The target, a tail fiber protein from Enterobacterales: MPFARYFCIFINVGLGEGSALPVGVPVPWPSATPPAGWLKCNGAPFTTSQYPKLATVYPSGVLPDLRGEFLRGWDDGRGVDVGRAILSSQGDAIRNITGKFGNAQLYPAANTDGAFVGSDNVSQTNGLTQSSPGTGNGSVNFRFDASAVVPVASENRPRNVAFNYIVRAA

The starting design, an 86-residue minibinder: HKSIAEIQAEAEEIMEEIQEGMEADMEEEMQNMMAQLNEAMGNGKRNQEIIQETMKRMTRKLKAYYKLWQDNNKETAKRLEEAMKS

Backbone model:
């Protein structure tokens, strides 16, 4: 049988000094029931007097809710994910999509919807060659902007929680 | 089985493909709208009809792409969970 492929995490039930993990490090677990001495990271409070070591890591007395979240390395001043606090959550986003269109004569009025935003009327401009059979407010400019209807950021990302990734060196 | 690194790399590529597809479709809709407006020859009522229909289509497509984006992220999370069980 090949060895199980886990993140670099070793789990020892009932072991003290043999444990490779500090208290409070979240780990993946392949069943719904955690082993004795482990709690789910589902946003629930825990009794700090019952779990004093866990309380030093999570002094709020509440575990993060990691269900459906990607874990993202904490920025720590790198500048990729600026201003993120450890354990903070961040929603998903796409990169924005924009476009402009102008000099459209409309009747009866300039209206925008959804991902489109209007701008000020452009007065009748030189080079317009035909009157509309209806009446209008002159030419108008429009802008398509995805941020009006979906979350956007400077990067594409899934929803996530920031963690400081560490490795055992000794 | 695919490794966790392979699953992540595939998901990143799919996310970029979805983004690129969104951008291409939005550009195509704008170009088609401009061609239709040119054919309308400055008729304000026809222009309004063309723009309103284009706005509705582009907004609908953008929402569909965003849902595809969200569904891909959910599927990737599921694949990562399954890979960790093996």
């Amino acid at each position: 049988m090949p060895f199980a492929r886990y993140f670099c995490i070793f789990i020892n039930v009932g072991l003290g000094e043999g444990s490779a993990l500090p208290v409070g490090v979240p780990v993946p677990w392949p069943s719904a029931t955690p082993p004795a001495g482990w709690l789910k990271c589902n946003g629930a409070p825990f009794t700090t007097s019952q779990y004093p070591k866990l309380a030093t890591v999570y002094p709020s007395g509440v575990l993060p809710d990691l269900r459906g979240e990607f874990l993202r390395g904490w920025d720590d001043g790198r500048g990729v994910d600026v201003g993120r606090a450890i354990l903070s959550s961040q929603g998903d986003a796409i990169r924005n999509i924009t476009g402009k269109f102008g000099n459209a004569q409309l009747y009866p009025a300039a209206n925008t919807d959804g991902a489109f935003v209007g701008s000020d009327n452009v007065s009748q401009t030189n080079g317009l060659t035909q009157s509309s059979p209806g009446t209008g407010n002159g030419s108008v400019n429009f802008r398509f902007d995805a941020s009006a209807v979906v979350p956007v950021a400077s990067e594409n990302r899934p929803r996530n929680v920031a963690f400081n990734y560490i490795v055992r060196a000794a | 089985h695919k490794s966790i690194a392979e699953i992540q790399a595939e998901a990143e590529e799919i996310m970029e493909e979805i983004q690129e597809g969104m951008e291409a479709d939005m550009e195509e809709e704008m170009q088609n709208m401009m061609a239709q407006l040119n054919e309308a020859m400055g008729n304000g009522k026809r222009n309004q009809e063309i723009i309103q229909e284009t706005m509705k289509r582009m907004t609908r497509k953008l929402k569909a792409y965003y849902k595809l984006w969200q569904d891909n992220n959910k599927e990737t999370a599921k694949r990562l969970e399954e890979a960790m069980k093996s």

The binder lays two helices across a largely hydrophobic site that includes target Ile94, Ile97, Phe101, Phe116, Phe144 and Val150, along with charged Asp92 and Arg95 and exposed loop backbone around Tyr107. Structures and outcomes are computed rather than measured, each effect coming from a comparison of predicted interfaces. Every mutation is in the binder, and each mutant is compared with its parent, the best design so far.

If the binder carried p.Leu62Trp, would its predicted binding get stronger? No, it would weaken sharply. In the second helix, binder Leu62 nestles against target Ala146, Val149 and Val150. With tryptophan there is no reliable model of the complex, which suggests that this hydrophobic patch lacks room for so large a ring.

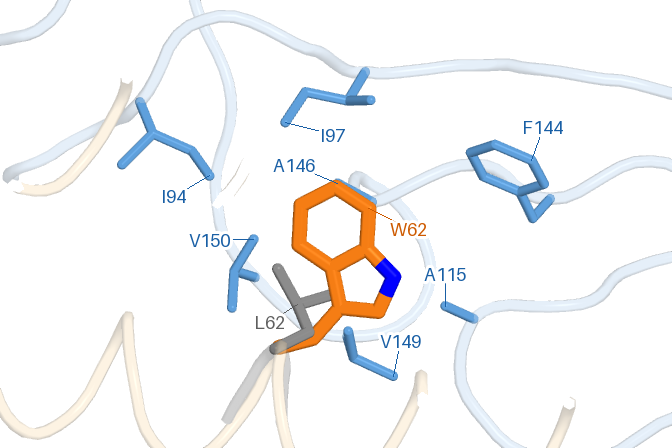
Binder p.Leu62Trp, old side chain gray and new orange, with target residues including Ala146, Val149 and Val150 in blue. The close-ups each come from a single predicted structure, whose polar contacts are dashed; the text follows the consensus of the predictions, so the two can differ.

Could p.Lys45Phe, p.Met55Tyr and p.Lys85Met cost the binder some of its grip? No, the predicted grip stays about as before, and the parent is kept. Binder Tyr55 retains methionine's contact with target Phe116 but loses Thr112 and Phe142. Binder position 45 still grazes target Tyr107, and position 85 still rests on target Pro30.

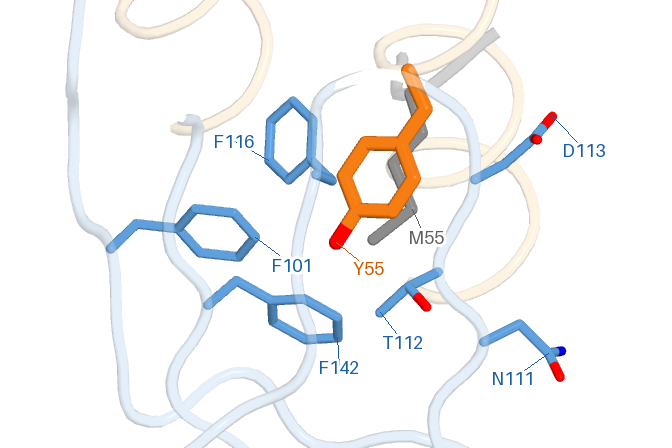
Binder p.Met55Tyr with target Thr112, Phe116 and Phe142.

Is p.Gly44Val a help, a hindrance, or neither for predicted binding? A large hindrance. Binder Gly44, at the start of the second helix, makes a backbone hydrogen bond with target Tyr107, whereas the mutant cannot be placed with confidence. A side chain here may obstruct that close approach or strain a backbone shape that suits glycine.

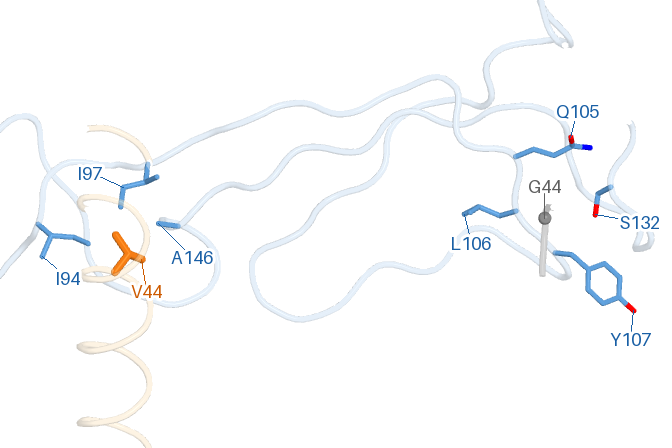
Binder p.Gly44Val laid onto the parent's pose, with target Gln105, Leu106 and Tyr107.

Is predicted binding preserved, improved, or reduced following p.Gln52Asn? Preserved, so the parent stays. Binder Gln52 hydrogen-bonds to the backbone of target Asn111, while the shorter asparagine finds no lasting contact. That bond apparently contributes little.

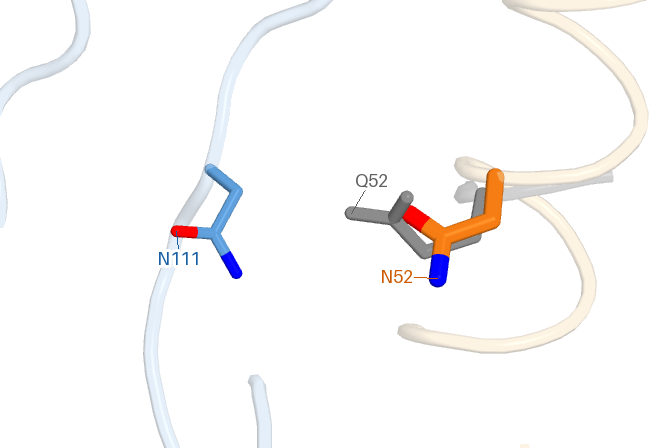
Binder p.Gln52Asn with target Asn111.

Would you classify p.Trp69Phe as affinity-enhancing, affinity-reducing, or neutral? Affinity-enhancing in the prediction, and this mutant becomes the parent. Binder Phe69, in the second helix, lies against target Ala93, Ile94, Asn156 and Arg157 just as tryptophan does. The smaller ring may fit more comfortably, but the contacts alone do not explain the gain.

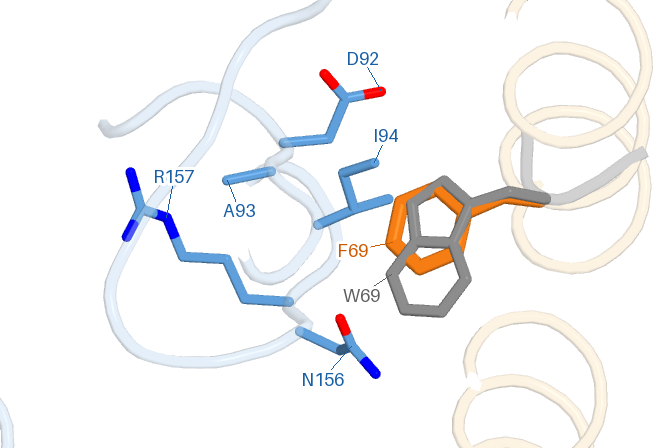
Binder p.Trp69Phe with target Ala93, Ile94, Asn156 and Arg157.

Do p.Asn43Ser, p.Gly44Tyr and p.Lys63Ile affect how the binder binds? They seem to: predicted binding weakens greatly. Binder Tyr44 leans on target Gln105, Leu106 and Tyr107 but forfeits glycine's backbone hydrogen bond. Binder Ser43 loses a faint touch on target Gln105, and binder Ile63 only skims target Val149, where lysine packs. Replacing glycine is a plausible cause, given the valine result, though it is not isolated here.

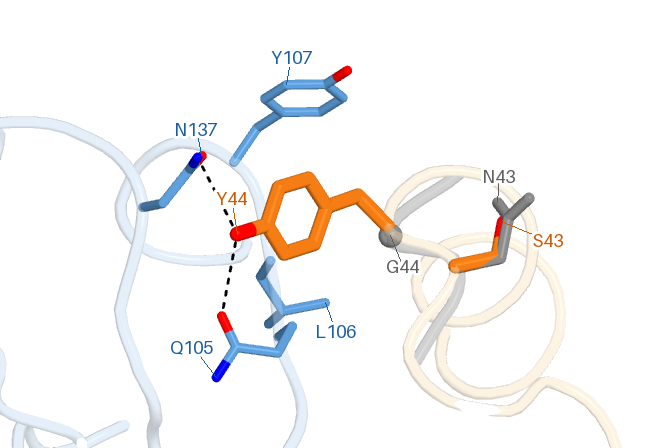
Binder p.Gly44Tyr and p.Asn43Ser, the parent laid onto the new pose, with target Gln105, Leu106 and Tyr107.

If the binder carried p.Gln19Leu, p.Met41Arg and p.Leu80Tyr, would its predicted binding get stronger? No, it would weaken instead. In the first helix, binder Leu19 still touches target Arg95, but loses glutamine's hydrogen bond to that backbone and its contact with target Asn156. This loss may be responsible, since binder position 41 stays unengaged and position 80 keeps its contact with target Phe70.

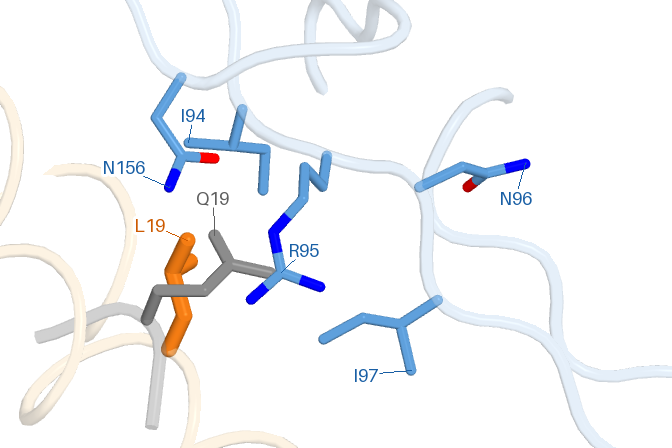
Binder p.Gln19Leu with target Arg95 and Asn156.

Could p.Met33Val, p.Lys45Arg and p.Lys85Ser cost the binder some of its grip? No, the predicted grip tightens, and all three are carried forward. Binder Arg45 settles against target Tyr107, which lysine only brushes, and arginine's flat, charged end often suits aromatic rings. Binder Val33 keeps target Phe101, binder Ser85 eases away from target Pro30, and binder Leu37 gains target Ala104. No single mutation can claim the credit.

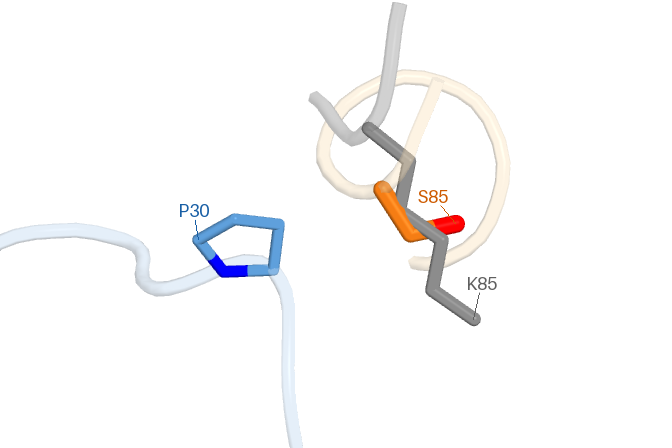
Binder p.Lys85Ser with target Pro30.

What is your verdict on p.Glu16Arg, p.Ile51Phe and p.Leu62His: a help, a hindrance, or neither? A severe hindrance to predicted binding, leaving no trustworthy bound arrangement. In the parent, binder Glu16 forms a salt bridge with target Arg95, binder Ile51 meets target Phe101 and Phe142, and binder Leu62 occupies its hydrophobic patch. Charge repulsion, crowding and a buried polar ring could each contribute.

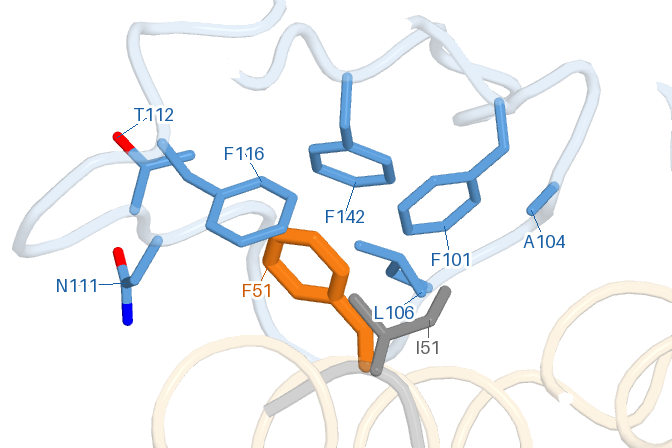
Binder p.Ile51Phe with target Phe101 and Phe142.

Is predicted binding preserved, improved, or reduced following p.Glu16Asp, p.Gln19Arg and p.Arg45Gln? Preserved, and the parent remains. Binder Asp16 loses the salt bridge to target Arg95, and binder Gln45 hardly reaches target Tyr107. Binder Arg19 hydrogen-bonds to the backbone of target Arg95 and Asn96, which may offset those losses despite bringing like charges together.

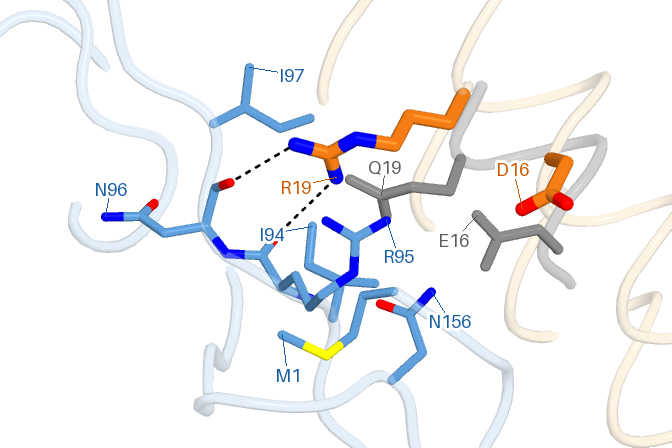
Binder p.Gln19Arg and p.Glu16Asp with target Arg95, Asn96 and Asn156.

Is the mutant with p.Glu23Val, p.Leu37Met and p.Tyr66Leu affinity-enhancing, affinity-reducing, or neutral? Strongly affinity-reducing, as modelled. Binder Tyr66 hydrogen-bonds to target Asp92 and lies against Val150 and Pro151, whereas leucine keeps only Val150. That is the likeliest cause, because binder Val23 still meets target Ile97 and binder Met37 adds a contact with target Phe101.

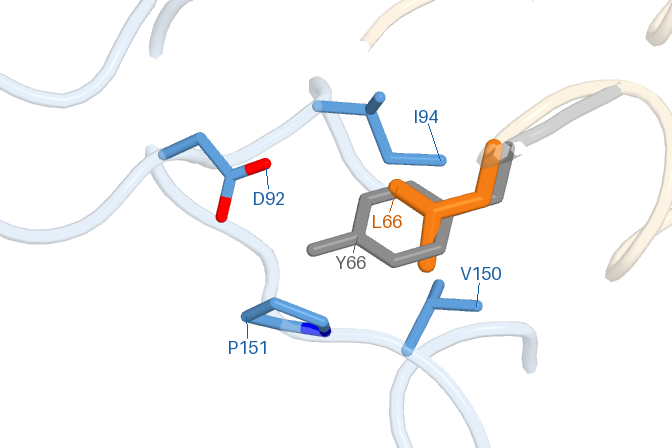
Binder p.Tyr66Leu with target Asp92, Val150 and Pro151.

Does p.Met22Asp affect how the binder binds? It seems to: predicted binding weakens drastically. Binder Met22, in the first helix, covers target Ile94 and Ile97, while the mutant has no dependable placement. A short, charged side chain probably pays heavily for shedding water against these isoleucines.

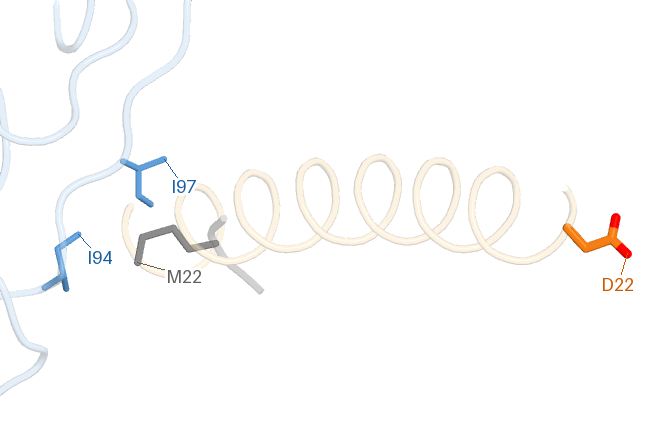
Binder p.Met22Asp laid onto the parent's pose, with target Ile94 and Ile97.

If the binder carried p.Gln48His, p.Leu62Val and p.Gln70Arg, would its predicted binding get stronger? No, it would stay about the same, so the parent is retained. Binder Val62 keeps leucine's contacts with target Phe144, Ala146, Val149 and Val150, suggesting that a smaller aliphatic group suffices. Binder His48 bonds to the backbone of target Pro108 instead of Ala109, and binder Arg70 gives up a hydrogen bond to target Asp92.

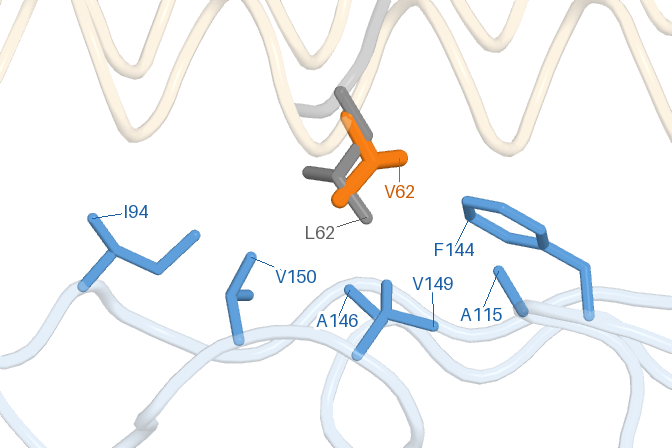
Binder p.Leu62Val with target Phe144, Ala146, Val149 and Val150.

Could p.Met26Ile, p.Met34Gln and p.Gln48Ser loosen the binder's grip? No, the computed grip tightens, making this mutant the parent. Binder Ile26 keeps target Ile97 and Phe144, while binder Gln34 hydrogen-bonds to the backbone of target Gly102, where the parent's methionine is unengaged. Binder Ser48 bonds to the backbone of target Tyr107 and Pro108 rather than Ala109, and binder Arg45 gains a backbone bond with target Tyr107. Together these bonds may secure the loop, though no mutation is tested alone.

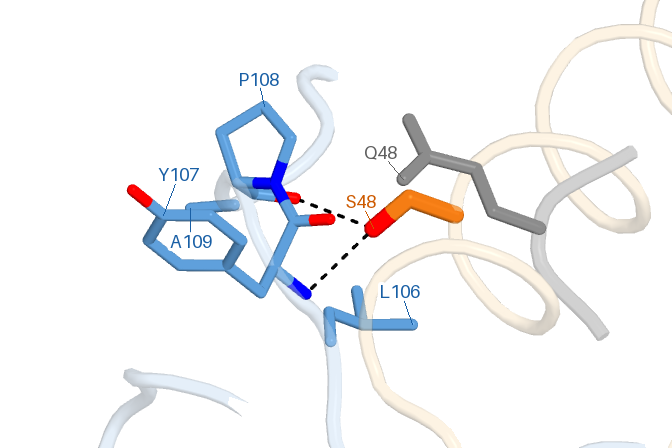
Binder p.Gln48Ser with target Tyr107, Pro108 and Ala109.

Are p.Ser48Tyr, p.Ile51Val and p.Glu81Ala a help, a hindrance, or neither for predicted binding? Neither, really, and the parent stands. Binder Tyr48 spreads over target Tyr107 through Ala110, perhaps compensating for the hydrogen bonds lost from binder Ser48 and Arg45. Binder Val51 keeps target Phe101 and Phe142 and adds Leu106, while binder position 81 makes no lasting contact either way.

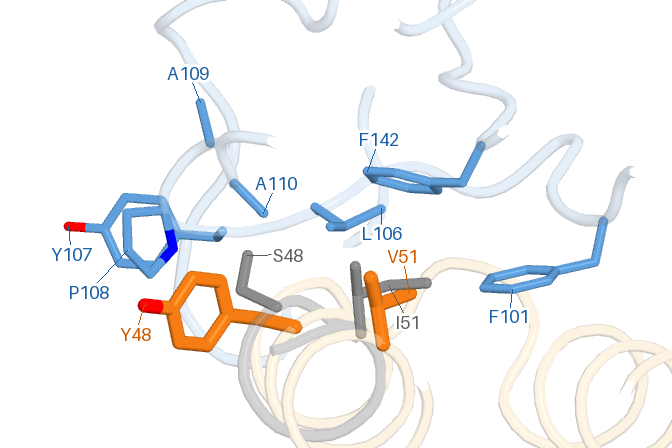
Binder p.Ser48Tyr and p.Ile51Val with target Phe101, Tyr107, Pro108 and Phe142.

Is predicted binding preserved, improved, or reduced following p.Gln19Ile, p.Tyr66Ala and p.Met84Ala? Greatly reduced. Binder Ile19 cannot make glutamine's bond to the backbone of target Arg95, binder Ala66 loses target Asp92 and Pro151, and binder Ala84 loses target Phe10. The damage echoes earlier mutants with leucine at binder position 19 or 66, but cannot be divided among the mutations.

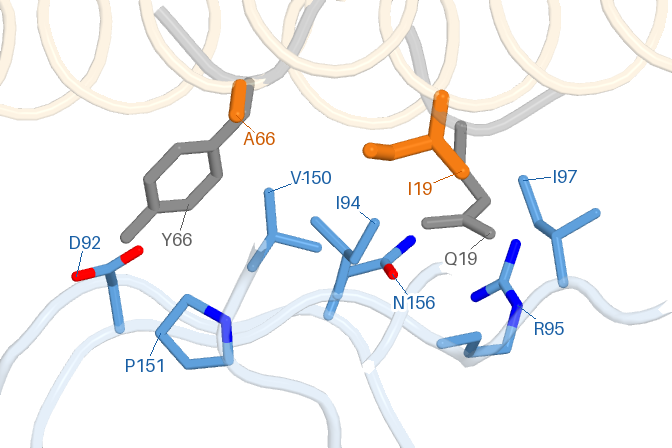
Binder p.Gln19Ile and p.Tyr66Ala with target Asp92, Arg95, Val150 and Pro151.

The best design overall carries p.Met26Ile, p.Met33Val, p.Met34Gln, p.Lys45Arg, p.Gln48Ser, p.Trp69Phe and p.Lys85Ser. It is predicted to bind far better than the starting design, with a confidently modelled interface.

Its sequence: HKSIAEIQAEAEEIMEEIQEGMEADIEEEMQNVQAQLNEAMGNGRRNSEIIQETMKRMTRKLKAYYKLFQDNNKETAKRLEEAMSS

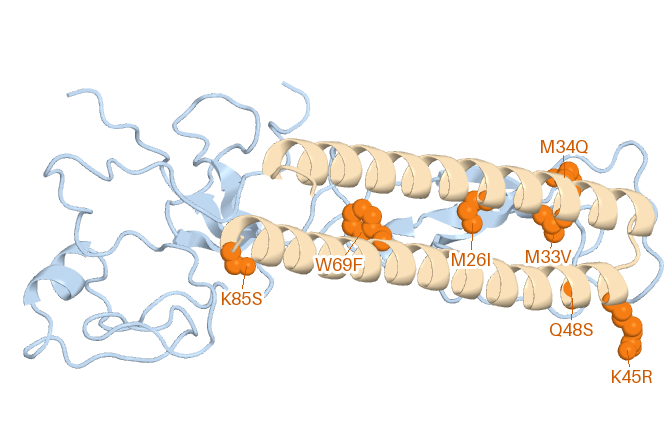
The whole final complex, target pale blue and binder pale orange, with side chains that differ from the start as orange spheres.

Against this target, the predictions favor a hydrophobic binder face with well-matched side chain sizes. That means methionine at position 22 against target Ile94 and Ile97, leucine or valine at 62 against target Val149 and Val150, and phenylalanine rather than tryptophan at 69. Nonpolar residues at binder positions 26, 33, 51 and 58 cover the target's phenylalanines.

Around that face, they favor hydrogen bonds, starting with binder Gly44 against the backbone of target Tyr107. Combined mutations also point, less firmly, to tyrosine at 66 for target Asp92 and a donor such as glutamine or arginine at 19 for the backbone of target Arg95. Binder Gln34, Arg45 and Ser48 belong to favorable combinations, while positions 48, 52 and 85 appear to tolerate variety. The predictions argue against aspartate at 22, a side chain at 44, a bulky ring at 62, and purely aliphatic residues at 19 or 66.